# Pairing a strand and a helix with a DUF4280 protein

An exposed protein edge poses a chemical problem: its backbone groups give up water when covered and need new hydrogen-bond partners, while nearby nonpolar side chains need a matching surface. The target here was a DUF4280 domain-containing protein from Paenibacillus sp. KS1, approached with an 87-residue minibinder. Every structure and outcome was computed, and none was confirmed by experiment.

Target sequence: MQPYVVAGATIKCNCGSSTSRLKVEKSHGVYIRGKVQLNVNDYKPNANIESFGLCSSRANPDVQRAGGPVRCNPNVATSWIYGKKDMLVGKQPALLNISQNSCMYQGTIRIVDNGQLS

Starting binder: SREARERAAERFMELIMKMAQGQEYDDEELDELAAALGGDTAEFKALKQRLKAEPGGEITIEQDEDGTILFKDKDGVSLRVEQFKAQ

Structure prediction before any mutation:
Amino acid sequence: MQPYVVAGATIKCNCGSSTSRLKVEKSHGVYIRGKVQLNVNDYKPNANIESFGLCSSRANPDVQRAGGPVRCNPNVATSWIYGKKDMLVGKQPALLNISQNSCMYQGTIRIVDNGQLS
Amino acid sequence: SREARERAAERFMELIMKMAQGQEYDDEELDELAAALGGDTAEFKALKQRLKAEPGGEITIEQDEDGTILFKDKDGVSLRVEQFKAQ
């Protein structure tokens, strides 16, 4: 099946204590297995990217201040890279299982399950 | 072959998504793939007409474990094709 990513996909930050989920408030008009197909513009904290539990990144000032992991508040400012540029969903490249993002605290965010079969 | 049918179904899905999203697509390729994947001609024409008439309209795609893919618009106009039952 195509590597398209839908709402409910599992994502992971390498500085996070747990995986989290992708979500969206409004459909872009494509549903796969009853779930909303995502695009690269679905990167906003809380609206799209849920917390990864605790953050252990030393680039996070709260980690430095606490001397250990603190609650993850994802700090993601840009769209996903490696979307499907020739397949627009909601006028943005479709989100793919190979798409990546990063947190401003230097966490790398990857998609570990595209959500279609969960 | 099974791999060729799977690739054809994936490409067909992309073309349907492009049509529903109002994006440019190869119309002749779409027609050829619909036929190759066993799509009913009347159902395909009905869905195609609906999606072309309302670019940016909703499309729902369901994939069954038996190799069937169902495409459906917001009003239930639908097309069924076979991905995994290559013969």

Binder residues discussed lie at positions 10–23 (helix 1 and its following loop) and 58–63 (a loop and strand 1). All others belong to the target.

## The helix face and the paired strand

Round 1 tried E10T/M17I/I59L. E10 had hydrogen-bonded to target Q2, M17 had touched Y4, V30 and M87, and I59 had paired with the G29 and Y31 backbone while touching V30. Predicted affinity went up, making this the running best. T10 lost the hydrogen bond, I17 kept V30 and M87, and L59 kept the pairing. E14 gained contact with Y4 and M87, so the helix may have settled more favorably.

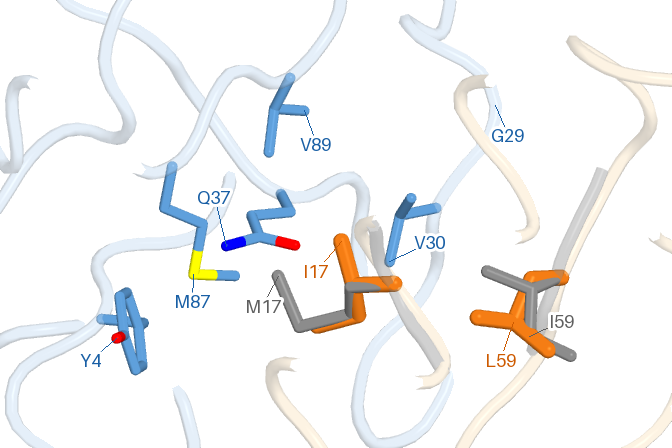
M17I and I59L near target G29, V30 and M87, with old side chains gray, new ones orange and target residues blue. Here and below, any dashes link polar atoms that lie close in one sampled model; the text goes by what most predictions agree on, which may be fewer bonds.

Round 2 tried T60N/I61L. T60 had grazed target Y31, and I61 had paired with the Y31 and R33 backbone. Affinity was expected to decrease, so the running best stood. The pairing survived and N60 bonded to the G34 backbone, but M13 lost Q2 and Y4. Changing the strand may have displaced the helix.

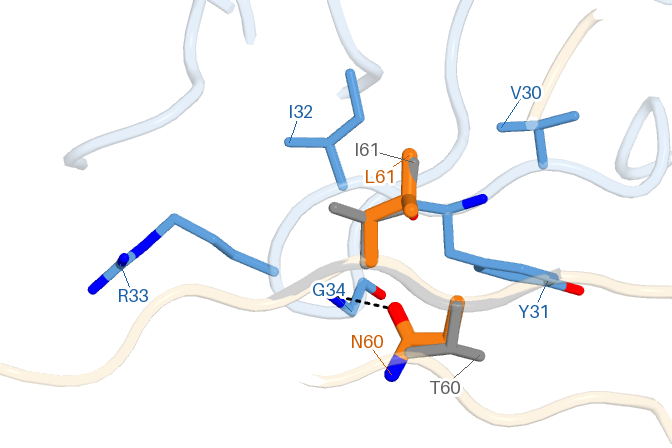
I61L and T60N near target Y31, R33 and G34.

Round 3 combined E58H/I61V/E62F. E58 had rested against target Y31 and E62 against R33, flanking the paired I61. In silico this looked like a large downgrade and was dropped. H58 added G29, F62 still touched R33, and M13 lost Q2. These small shifts did not explain the loss.

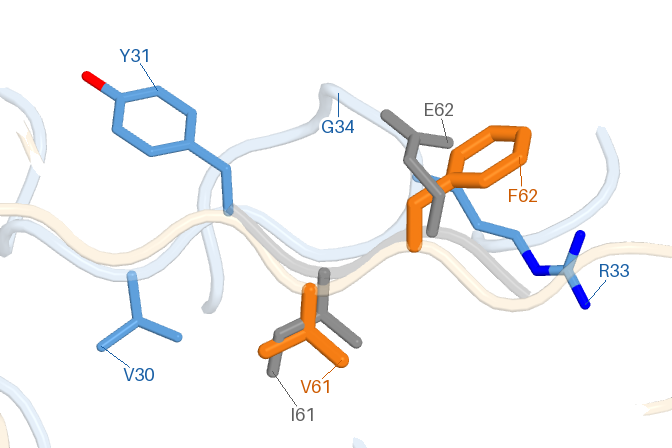
I61V and E62F near target Y31 and R33.

## The helix tip and its loop

Round 4 tried Q21L/Q23Y. Q21 had hydrogen-bonded to the target backbone at H28 and G90, and Q23 at D86 and L88. Computed affinity was far lower than that of the running best, which stayed. No reliable complex emerged. Leucine cannot form side-chain hydrogen bonds, and tyrosine has a different reach, so those backbone groups probably lost their partners.

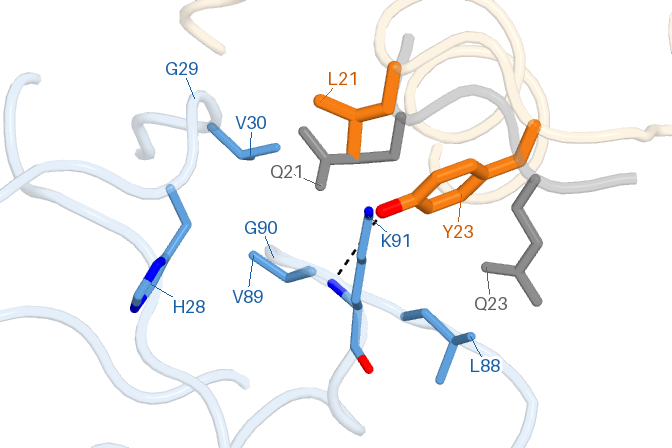
Q21L and Q23Y near target H28, L88 and G90.

## Strand 1 and the neighboring helix

Round 5 tried T60S/E62D, shortening side chains that had skimmed target Y31 and lain against R33. The prediction was a better binder, which became the running best. Both new residues made only faint contact, but Q63 gained a hydrogen bond to R33 and M13 reached M1. Smaller neighbors may have left R33 freer to meet Q63.

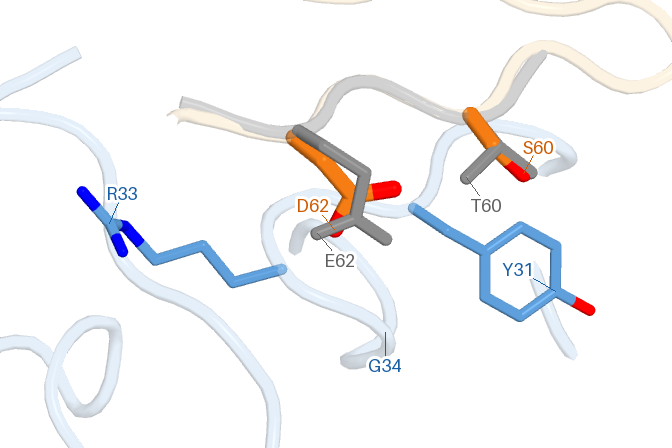
E62D and T60S near target Y31, R33 and G34.

Round 6 combined T10R/E14W/I61W. T10 had brushed target M1, E14 had bonded to Y4 and touched M87, and I61 had paired with the target strand. Predicted affinity fell sharply, and the variant was discarded. The binder could not be placed with confidence; three larger side chains plausibly crowded the interface.

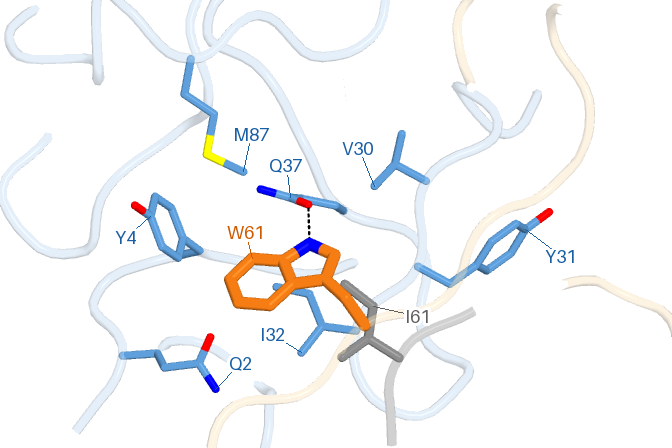
I61W near target Y4, V30 and I32.

Round 7 tried E58I/I61Y, replacing the contact with target Y31 and the residue paired with Y31 and R33. Affinity was expected to drop greatly, leaving the running best unchanged. Y61 reached I32 and D62 formed a salt bridge with R33, but the Q21–H28 and Q63–R33 hydrogen bonds disappeared. The ring may have gained its contact by shifting the binder.

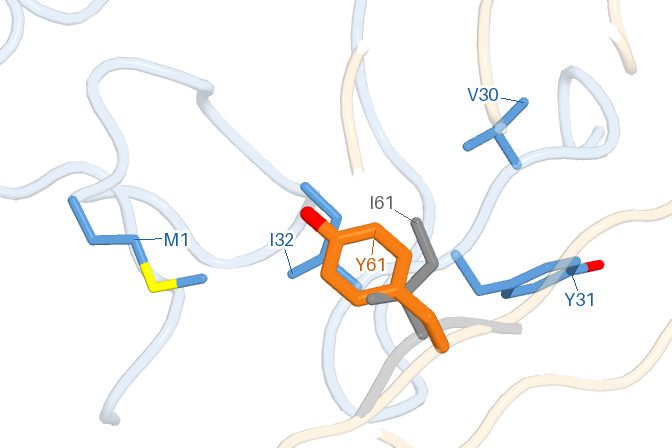
I61Y near target V30, Y31 and I32.

Round 8 combined E14D/L59A/S60N. E14 had met target Y4 and M87, L59 had paired with G29 and Y31, and S60 had grazed Y31. Modelling suggested a major downgrade, so none was kept. D14 still bonded to Y4, A59 still paired, and N60 lay against Y31. The contacts explained little, though alanine and asparagine generally favor strands less than the residues they replaced.

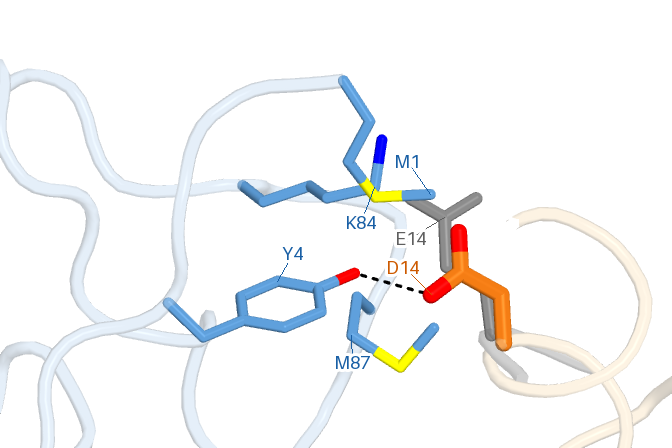
E14D near target Y4, K84 and M87.

Round 9 tried E14D/Q21R/Q63M. E14 had hydrogen-bonded to target Y4, Q21 to the H28 and G90 backbone, and Q63 to R33. Computed affinity was similar, and the running best remained. D14 added a bond to Q2 and a salt bridge with K84, while R21 lost G90 and M63 bonded to R33 only through its backbone. Gains and losses may have cancelled.

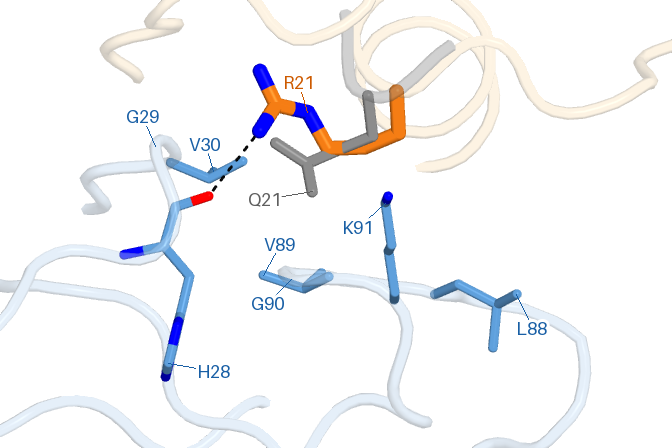
Q21R near target H28, G29, V30 and G90.

Round 10 tried E58V/I61H, at the loop residue touching target Y31 and the strand residue paired with Y31 and R33. The result was a much worse predicted binder, which was set aside. No dependable binding geometry was found. A polar ring may have suited the nonpolar surroundings of position 61 poorly, although E58V could have contributed.

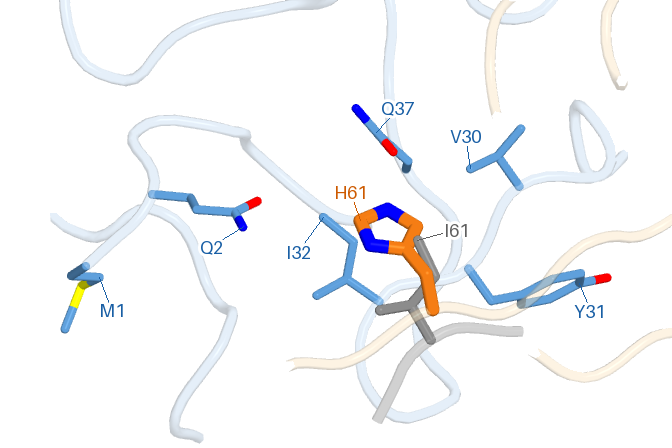
I61H near target V30, Y31 and I32.

## Helix 1 and the flanking contacts

Round 11 tried I17V/K18Y. I17 had lain against target V30 and M87, and K18 had bonded to the D86 backbone. Predicted affinity went down, and neither mutation was retained. Those contacts persisted and Y18 added packing against D86 and M87, but Q21 lost its H28 bond. Valine may have filled the nonpolar patch less well, or tyrosine may have nudged the helix.

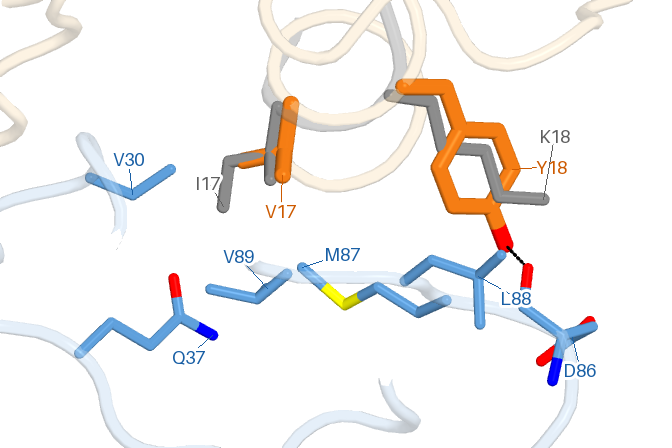
I17V and K18Y near target V30, D86 and M87.

Round 12 tried E14L/I61L, changing the partner of target Y4 and M87 along with the residue paired to Y31 and R33. Affinity was expected to decrease steeply, so the running best held. The binder's placement became uncertain. I61L had allowed a defined complex in round 2, which cast suspicion on losing the carboxylate at 14.

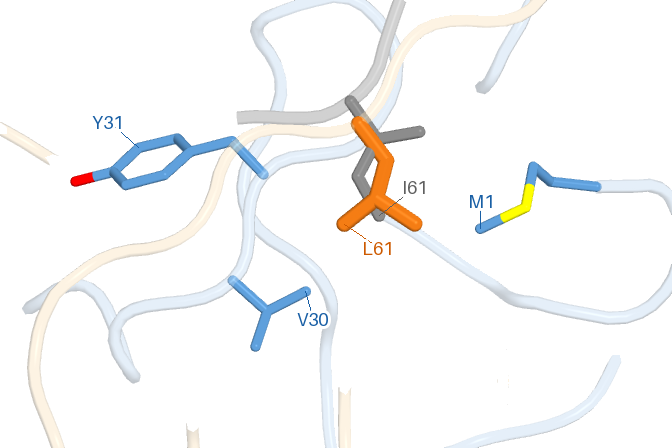
I61L near target M1, V30 and Y31.

Round 13 tried E14M/I61A, at the same positions facing target Y4 and the Y31–R33 backbone. In silico it looked like a severe downgrade and was not adopted. Again no trustworthy complex formed. Methionine could not replace the carboxylate's hydrogen bonding, and alanine may have left a cavity.

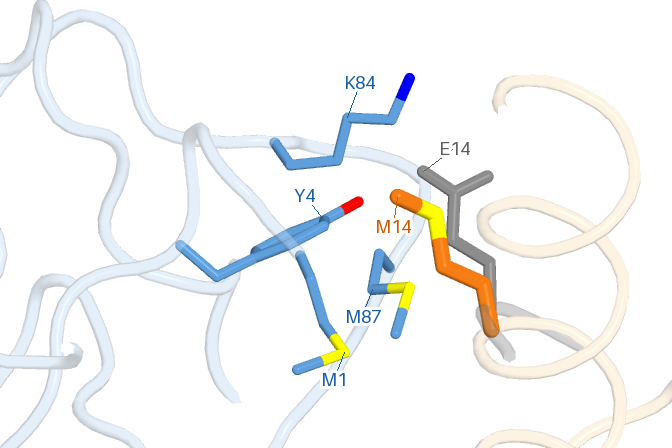
E14M laid onto the earlier design's pose, near target Y4, K84 and M87.

Round 14 tried T10D/E14D. T10 had only brushed target M1, while E14 had bonded to Y4 and touched M87. Computed affinity was higher, and this became the running best. D10 bonded to the M1 backbone, D14 bonded to Q2 and Y4 and formed a salt bridge with K84, and M13 gained I32. Short acids probably suited this polar corner, though E14D had brought no net gain alongside other mutations in rounds 8 and 9.

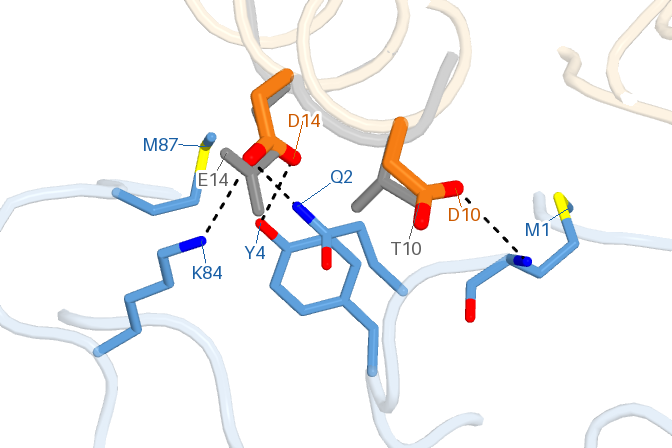
E14D and T10D near target M1, Q2, Y4 and K84.

Round 15 combined M13L/Q23N/L59M. M13 had touched target M1, Y4 and I32, Q23 had bonded to the D86 and L88 backbone, and L59 had paired with G29 and Y31. This was a worse predicted binder and was left behind. M59 kept the pairing, but L13 made only glancing contact, N23 lost D86, and D10 lost its M1 bond. Reduced reach at 13 and 23 was a plausible cause.

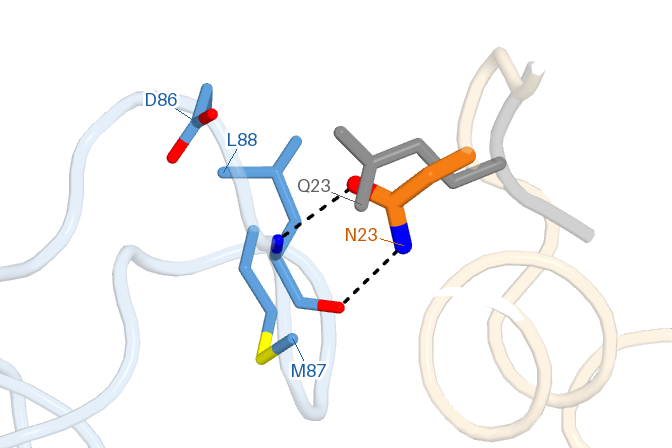
Q23N near target D86, M87 and L88.

Round 16 tried I17R/Q63E. I17 had covered target V30 and M87, and Q63 had touched M1 and bonded to R33. Predicted affinity declined, so the running best stood. R17 bonded to Q2 and Q37 but left V30, E63 formed a salt bridge with R33, and M13 lost M1 and Y4. The new polar contacts apparently did not repay the lost nonpolar packing.

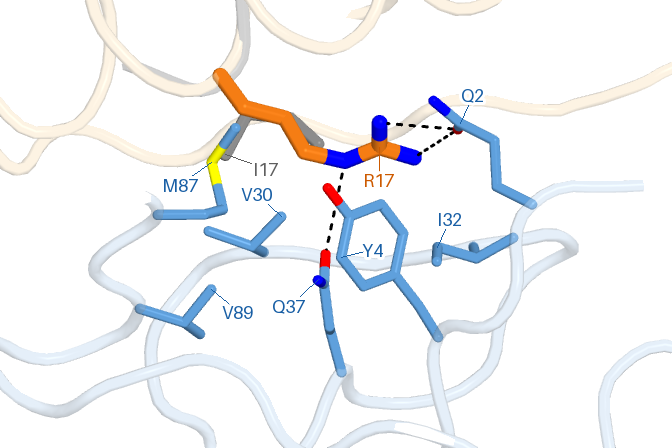
I17R near target Q2, V30, Q37 and M87.

## What the site wants

The best design came from round 14 and differed from the start by E10D/E14D/M17I/I59L/T60S/E62D. It had a confidently modelled interface and was predicted to bind far better.

Final binder: SREARERAADRFMDLIIKMAQGQEYDDEELDELAAALGGDTAEFKALKQRLKAEPGGELSIDQDEDGTILFKDKDGVSLRVEQFKAQ

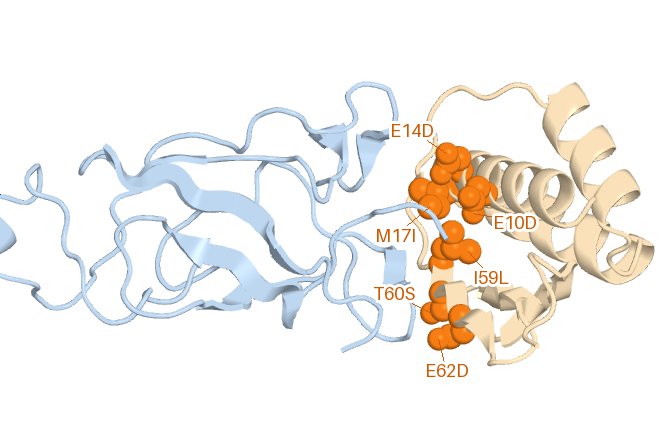
The final complex, with the target pale blue, the binder pale orange and side chains that differ from the start as orange spheres.

The predictions favored backbone pairing of binder L59 and I61 with target G29, Y31 and R33, with small polar residues at 60 and 62 and Q63 bonding to R33. On the helix, they favored aspartates at 10 and 14 facing target M1, Q2, Y4 and K84, with nonpolar M13 against Y4 and I32 and I17 against V30 and M87. K18, Q21 and Q23 supplied partners for the target's exposed backbone.

The predictions argued against replacing I61, putting nonpolar residues at 14, or giving up both Q21 and Q23. Because mutations always came in groups, these were patterns rather than isolated effects. Added contacts often accompanied weaker predicted binding when existing ones were lost.